Q: The target is an EAL domain-containing protein from Vibrio.

Target sequence: MLETIEVNLTSEEISDHAKFFLQPIINPHTMKTVAFEFLTRFDYKNVNIEDFFSVVSDDVAKRLLRRQVDEINRVSCMNSYIFSLNVNARILADGPFINELVGSLNTRVAFELTTEPASDSEKKRVLKSIKLLKELGHYIWLDDYLSESITDALLNLVNWDLVKIDKSVLYQHLEQPDEMFDVVCNASDFGRRYVIIEGVETGYQHDKLTGYKCLHQGFYYGGLINCATLISLGRNI

Starting nanobody, numbered sequentially: QVQLVESGGGLVQAGGSLRLSCAASGSILSISTVGWYRQAPGKQRELVAAILPLGRTGYADSVKGRFTLSRDNAKNTVYLQMNSLKPEDTAVYYCNVEGVDDYWGQGTQVTVSS

In silico complex, binder last:
Amino acid sequence: MLETIEVNLTSEEISDHAKFFLQPIINPHTMKTVAFEFLTRFDYKNVNIEDFFSVVSDDVAKRLLRRQVDEINRVSCMNSYIFSLNVNARILADGPFINELVGSLNTRVAFELTTEPASDSEKKRVLKSIKLLKELGHYIWLDDYLSESITDALLNLVNWDLVKIDKSVLYQHLEQPDEMFDVVCNASDFGRRYVIIEGVETGYQHDKLTGYKCLHQGFYYGGLINCATLISLGRNI
Amino acid sequence: QVQLVESGGGLVQAGGSLRLSCAASGSILSISTVGWYRQAPGKQRELVAAILPLGRTGYADSVKGRFTLSRDNAKNTVYLQMNSLKPEDTAVYYCNVEGVDDYWGQGTQVTVSS
Repeated sequence: MLETIEVNLTSEEISDHAKFFLQPIINPHTMKTVAFEFLTRFDYKNVNIEDFFSVVSDDVAKRLLRRQVDEINRVSCMNSYIFSLNVNARILADGPFINELVGSLNTRVAFELTTEPASDSEKKRVLKSIKLLKELGHYIWLDDYLSESITDALLNLVNWDLVKIDKSVLYQHLEQPDEMFDVVCNASDFGRRYVIIEGVETGYQHDKLTGYKCLHQGFYYGGLINCATLISLGRNI
Repeated sequence: QVQLVESGGGLVQAGGSLRLSCAASGSILSISTVGWYRQAPGKQRELVAAILPLGRTGYADSVKGRFTLSRDNAKNTVYLQMNSLKPEDTAVYYCNVEGVDDYWGQGTQVTVSS
């Protein structure tokens, strides 16, 4: 069985079926949630999320971001969690759009940068938007640190508030404590001592990684949480 | 395919207590958000309590202080302890396991008299 069902639907049609979920970011020493990553999923079982976002037009991506901000505003209304929001460099480089988007936010957000700028011109516009976001009190997080798909284009040019180590690093170095220590330390230097390790799925991984002074994310800490749950319970959860 | 079985409903006098149980096939309850919903006749289904994967619980204002949600991972069961029951708690209570595709039980009737 191939995963090509509903390939004829447009990105606009697919985006109209977006559902919003939260993935907890955990302090492994206390097992408390310190933040949530805001994630989009679709009712269509056969839509690969990475593939969708790799081909979606700027117009559709911006419509989704507006909806995501609306949902974050609803989720944050009666609670104090920090929510992270994924954004690509191309959209972040659109100064007028970013100014509009943050004008509609009612809470501080951590913006996770997921892609590299495609040109020096785009890089300059991304840096300008980052400066605006930080001046307004939002956080800037580097996603996919040491992923094969990420380069150093912005690494030394941004004062990151947090660095997320790609899950591939966990897969490569879980049994290599010296290498893992070096990766976490280097990430700490960029992320102002705040580092997330992604992809924690087992108790064994949790136990091995707890010694590295970082936050954890992964399905070991539970599946995705429907935003509707937090909205319904507000401050009571 | 996950199957959810609610039990523990029934008829009780106002001021009384009931404990609802939601048991699942497999160990899904230990890693999922589990919610208790209720639906009274002519009303929309409402979330009354939820337990998140790491055990944090939340309650609707209408039941806070009277209802307590807990999870027994060894028995793969979630409990809703309902104390100080009121006639307005009368409803069909449903267990829900959250995901991209939600799982629901068949529901159990709770009736609070006088």

A: All structures and binding changes here are computed predictions, not measurements.

Q: Would the binder variant Gly99 to Leu, in CDR3, outcompete the starting design?

A: No, plausibly it would lose. Gly99 grazes target Phe21, and with leucine no reliable pose emerges. The loop may need glycine's small size or flexibility.

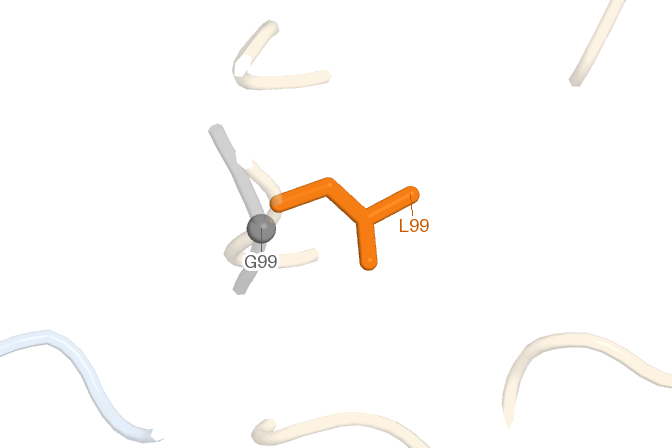
Gly99 to Leu, with old side chains gray, new ones orange and target residues blue, though none is close enough to appear here. In every panel, a dashed line is a polar contact in that particular model; some don't hold up in repeat predictions, and the text doesn't count them.

Q: Are Arg56 to Leu and Glu98 to Gln together expected to increase affinity?

A: No, a decrease is expected. In CDR2, Arg56 hydrogen-bonds to target Tyr81 and rests against Ile237; in CDR3, Glu98 bonds to target Thr229 and the Asn226 backbone. The variant cannot be placed confidently, and either substitution could be responsible.

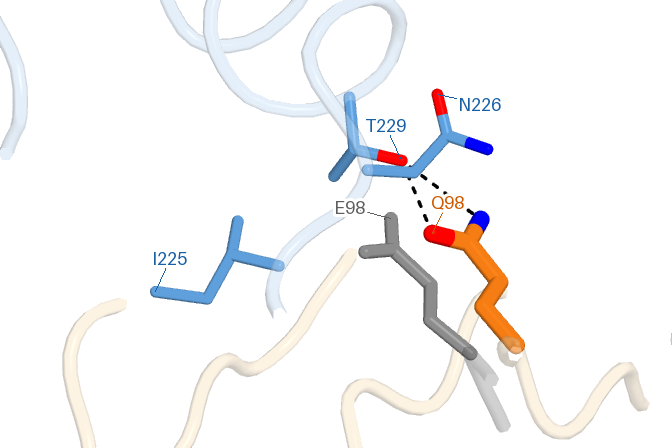
Glu98 to Gln beside target Asn226 and Thr229.

Q: Give a verdict on Ile31 to Leu with Arg56 to Phe: tighter, looser or the same?

A: Looser, by prediction. Ile31 in CDR1 pairs backbone to backbone with target Gly223, and phenylalanine cannot supply Arg56's side-chain hydrogen bond. The new contacts are uncertain.

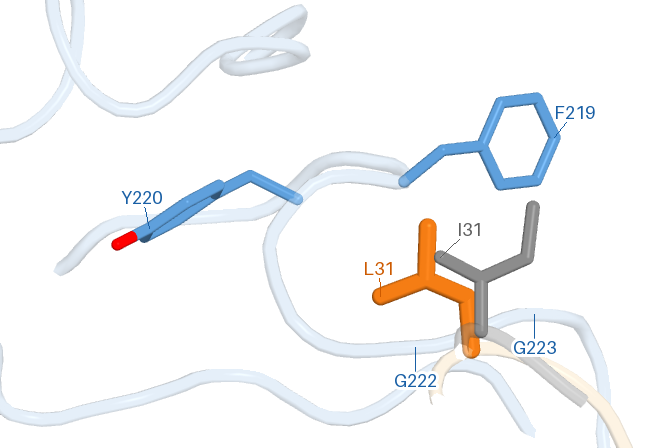
Ile31 to Leu near target Phe219, Gly222 and Gly223.

Q: Suppose Thr33 to Ser, Gly58 to Leu and Asp101 to Asn are introduced. What happens?

A: Binding would probably weaken. The original residues, one per CDR, touch the target only lightly, and the variant has no dependable pose. Leucine might crowd target Leu233, Asn236 and Ile237, which border Gly58.

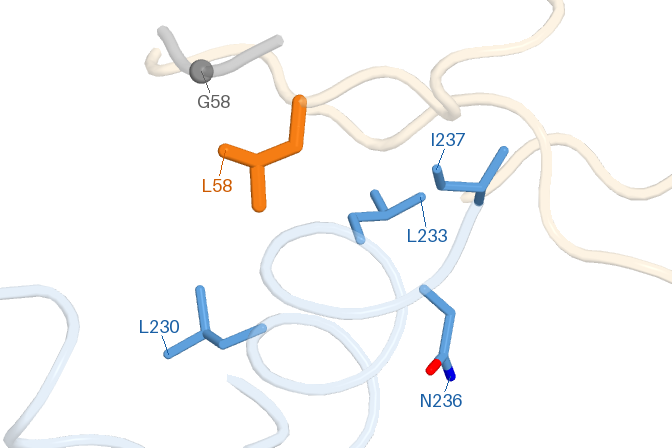
Gly58 to Leu near target Leu233, Asn236 and Ile237.

Q: Tell me whether Asp101 to Tyr affects binding.

A: It doesn't appear to in the model, so Asp101 stays. Aspartate skims target Lys45, whereas tyrosine packs against it and bonds to its backbone. Framework Leu47 loses its contact with target Thr229, perhaps offsetting that gain.

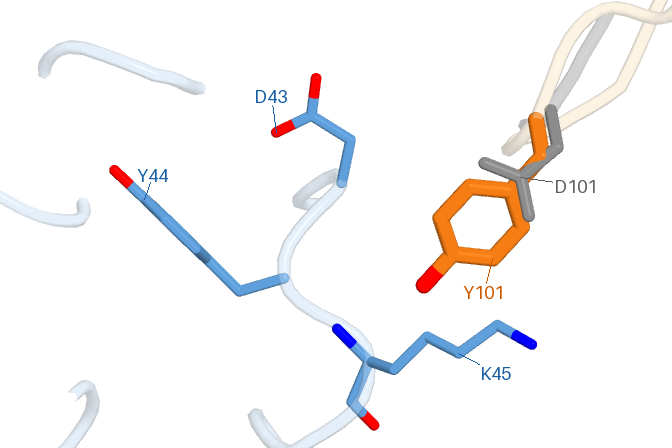
Asp101 to Tyr beside target Asp43, Tyr44 and Lys45.

Q: I'm considering ordering Ile31 to Leu with Arg56 to Ser. Is it better or worse than the incumbent?

A: Worse; predicted binding drops. No clear pose emerges, but serine is probably too short to replace arginine against target Tyr81 and Ile237. Leu31 may also contribute.

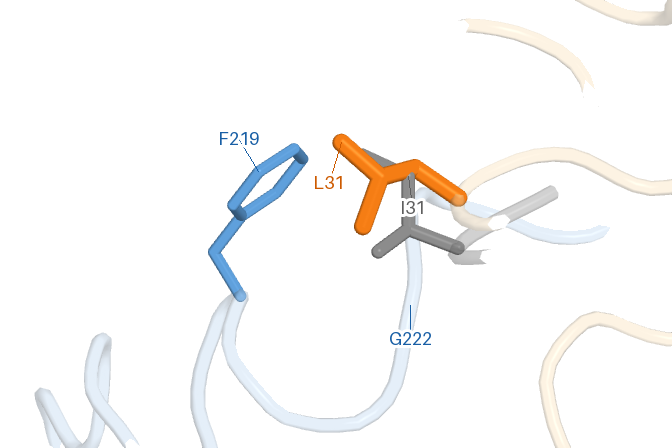
Ile31 to Leu near target Phe219 and Gly222.

Q: Would Ser32 to Gln with Leu54 to Arg outcompete the incumbent?

A: Yes, it is predicted to, and it becomes the incumbent. In CDR2, Arg54 keeps leucine's packing against target Ile26 and Tyr221 and adds a hydrogen bond to the Met31 backbone, as suits a long chain with a polar tip. Gln32 brushes target Gly223, where serine had no steady contact. Their contributions cannot be separated.

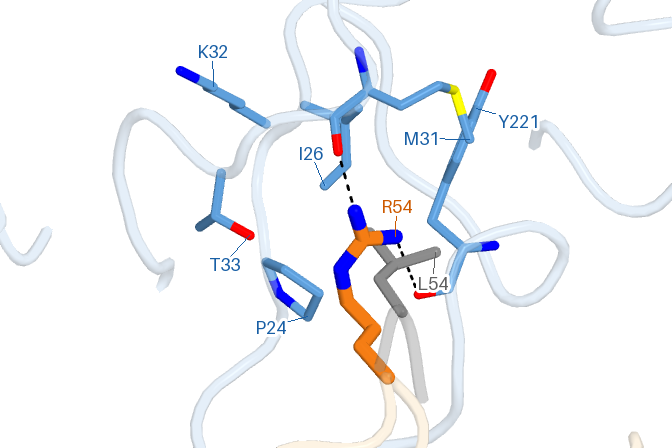
Leu54 to Arg among target Ile26, Met31 and Tyr221.

Q: Are Gln32 to Asn, Ala50 to Thr and Gly58 to Arg expected to raise affinity?

A: No, a large decrease is expected. Gln32 lightly touches target Gly223, while Ala50 and Gly58 in CDR2 both graze target Leu233. Larger residues may not fit there, though the variant's placement is unresolved.

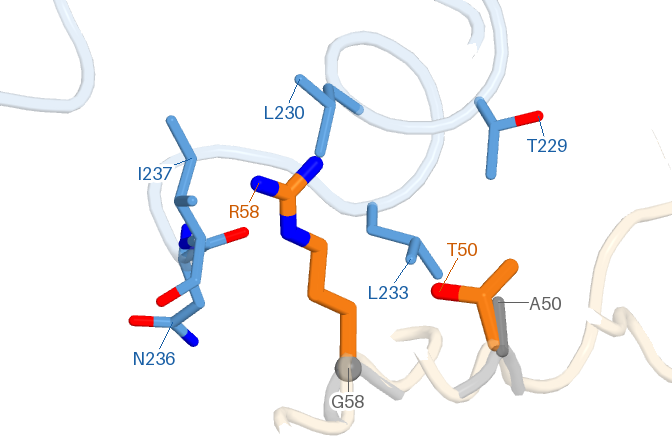
Gly58 to Arg and Ala50 to Thr, overlaid on the earlier pose near target Thr229 and Leu233.

Q: What is the verdict on Gly58 to Lys with Gly99 to Lys?

A: Much looser, the model suggests. Gly58 lies by target Leu233, and Gly99 by target Lys19 and Phe21. Without a trustworthy pose, crowding and charge repulsion from Lys19 are only possibilities.

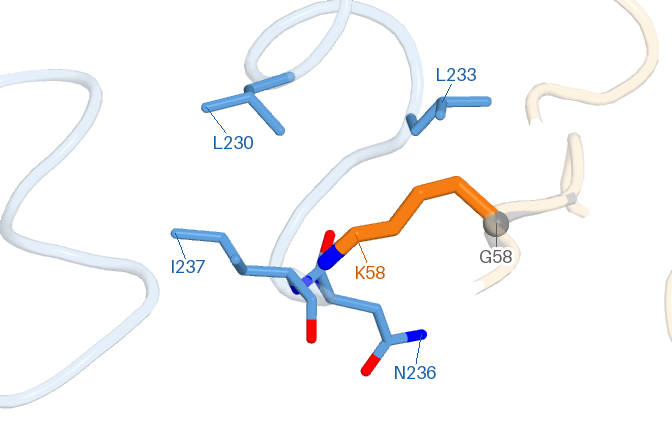
Gly58 to Lys, overlaid on the earlier pose near target Leu233 and Asn236.

Q: Suppose the substitutions are Leu52 to Asp and Arg56 to Leu. What follows?

A: Predicted binding weakens sharply. Leu52 in CDR2 sits against target Ile225, and Arg56 now bonds to the target's Ile237 backbone. The new arrangement is uncertain, but aspartate would bring charge to a nonpolar patch, and leucine cannot make that bond.

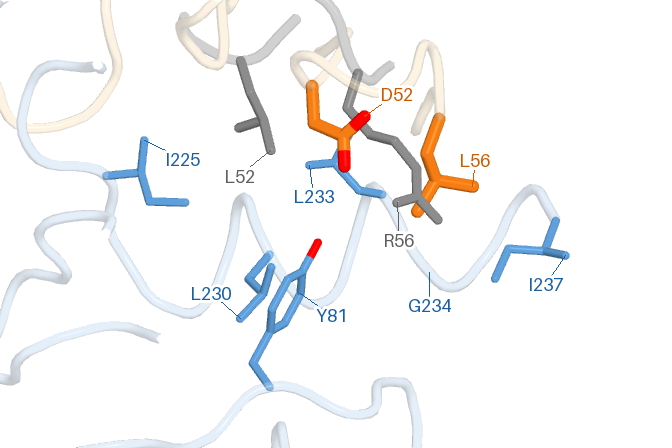
Leu52 to Asp and Arg56 to Leu near target Tyr81, Ile225 and Ile237.

Q: Tell me whether Arg54 to Gln, Thr57 to Asp and Glu98 to Asp affect binding.

A: They seem to: modelled binding improves greatly, and all three are kept. Gln54 trades arginine's contacts for a hydrogen bond to the target's Tyr221 backbone. Asp98 retains glutamate's bond to target Thr229 and adds bonding and packing with Asn226, suggesting the shorter acid fits better. Asp57 just reaches target Asn236 and Ile237, where threonine had no steady contact. Elsewhere, Arg56 gains contacts with target Cys77 and Met78.

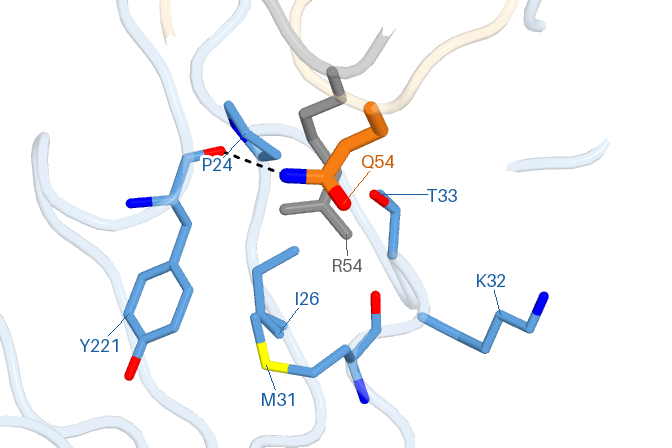
Arg54 to Gln among target Ile26, Met31 and Tyr221.

Q: If I order Arg56 to Met, Tyr59 to Val and Asp101 to Leu together, is that better or worse?

A: Worse; computed binding drops. Arg56 bonds to the backbones of target Cys77 and Ile237 and packs against Met78, whereas methionine merely grazes Ile237. Val59 loses tyrosine's backbone-to-backbone pairing with target Asn236. Binder position 101 has no steady contact either way.

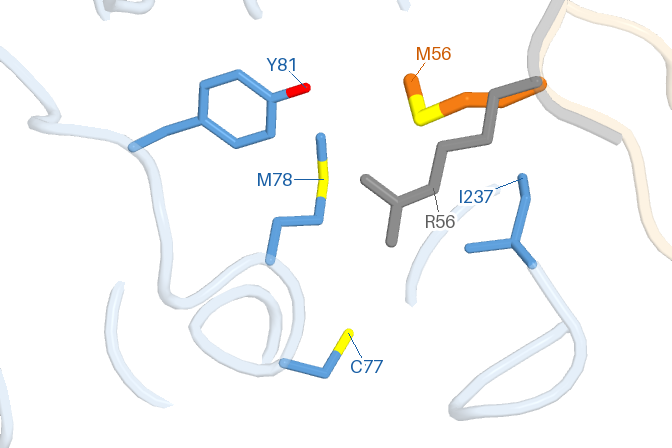
Arg56 to Met near target Cys77, Met78 and Ile237.

Q: Would Gln54 to Arg alone outcompete the incumbent?

A: No, it is predicted to lose. Arginine regains target Ile26 and Met31 but gives up the Tyr221 backbone bond, while binder Leu52 and Arg56 also shed contacts. Glutamine may let this version of CDR2 sit better as a whole.

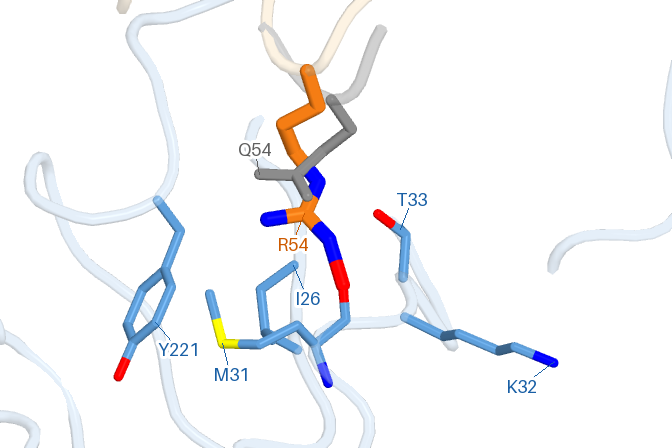
Gln54 to Arg among target Ile26, Met31 and Tyr221.

Q: Is higher affinity expected from Thr33 to Arg, Leu52 to Phe and Asp98 to Gln?

A: No, a steep fall is expected. Thr33 skims target Leu224 and Ile225, Leu52 nestles among target Ile225, Leu230 and Ile237, and Asp98 bonds to target Asn226 and Thr229. No convincing pose remains, perhaps because every replacement is larger.

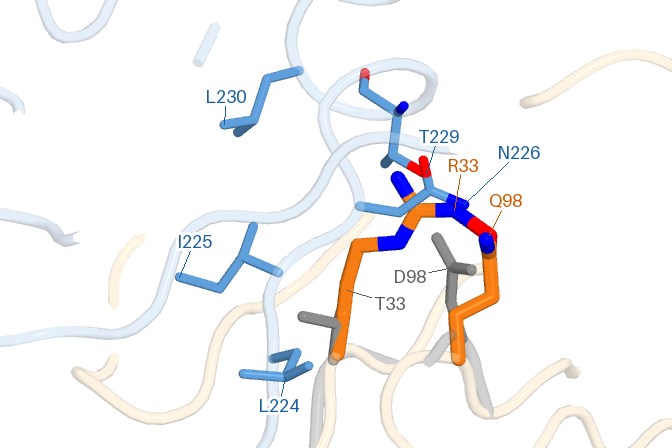
Asp98 to Gln and Thr33 to Arg, overlaid on the earlier pose near target Ile225, Asn226 and Thr229.

Q: Tighter, looser or the same for Leu52 to Pro with Tyr59 to Leu?

A: Far looser, by prediction. Proline may sacrifice Leu52's nonpolar packing and distort CDR2, where Tyr59 pairs with the target's Asn236 backbone. The modelled complex is too uncertain to confirm this.

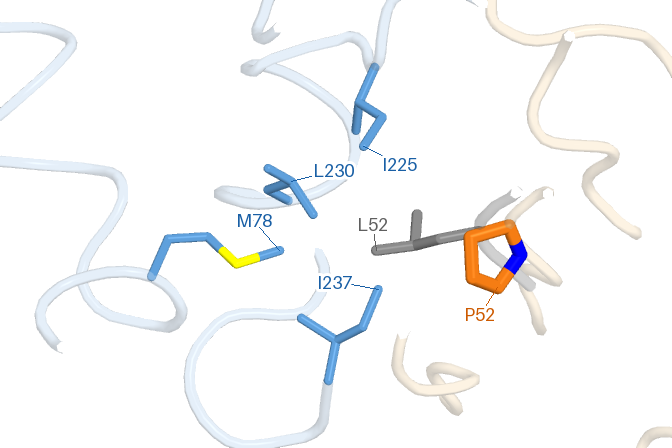
Leu52 to Pro, overlaid on the earlier pose near target Ile225, Leu230 and Ile237.

Q: Suppose Val100 to Pro is introduced in CDR3. What happens?

A: Binding is predicted to improve, and proline is kept. Both residues pack against target Phe21, Arg41 and Leu224, so contacts don't explain the gain. Proline may stiffen the loop in a suitable shape.

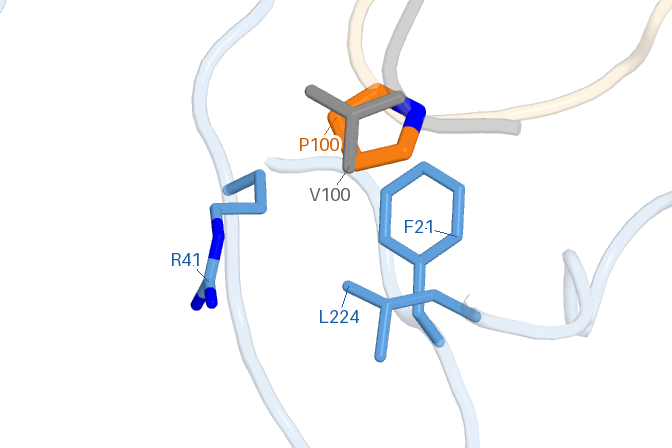
Val100 to Pro beside target Phe21, Arg41 and Leu224.

Q: Does Gln54 to Arg with Arg56 to Ile affect binding?

A: It seems to: modelled binding weakens. Arg54 swaps the bond to target Tyr221 for contacts with Pro24, Ile26, Met31 and Thr33. Ile56 keeps only the packing against target Ile237, and Tyr59 loses its bonds to target Asn236. These losses apparently outweigh the gains.

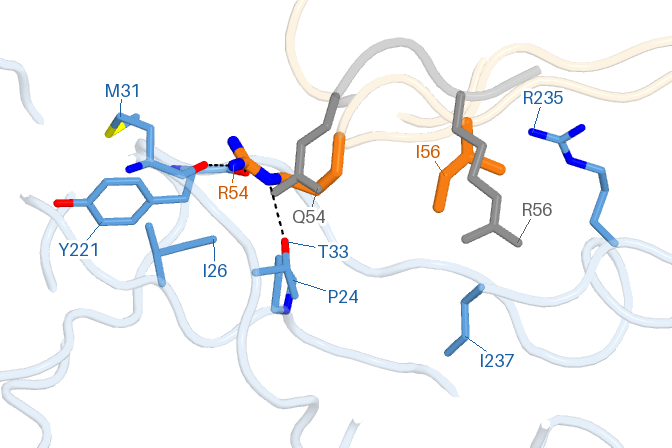
Gln54 to Arg and Arg56 to Ile near target Ile26, Met31, Thr33 and Ile237.

Q: Which design is best overall?

A: The one carrying Gln32, Gln54, Asp57, Asp98 and Pro100. It is predicted to bind far better than the start, with a confidently modelled interface.

Its sequence: QVQLVESGGGLVQAGGSLRLSCAASGSILSIQTVGWYRQAPGKQRELVAAILPQGRDGYADSVKGRFTLSRDNAKNTVYLQMNSLKPEDTAVYYCNVDGPDDYWGQGTQVTVSS

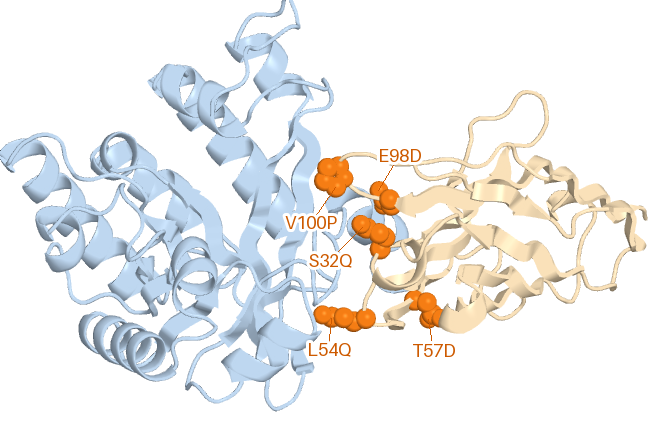
The final complex, with the target pale blue, the binder pale orange and the substituted side chains as orange spheres.

Q: What does this target want from a binder?

A: The predictions favor a nonpolar patch surrounded by hydrogen bonds. In CDR2, that means leucine at 52 against target Ile225, Leu230 and Ile237, glutamine at 54 for the target's Tyr221 backbone, and arginine at 56 for its Cys77 and Ile237 backbones. In CDR3, they favor a short acid at 98 for target Asn226 and Thr229, and proline at 100 against target Phe21, Arg41 and Leu224. Binder Ile31 and Tyr59 supply backbone pairing with target Gly223 and Asn236.

They disfavor enlarging binder Gly58 or Gly99 and replacing Leu52 or Arg56, although of these only Gly99 is changed in isolation.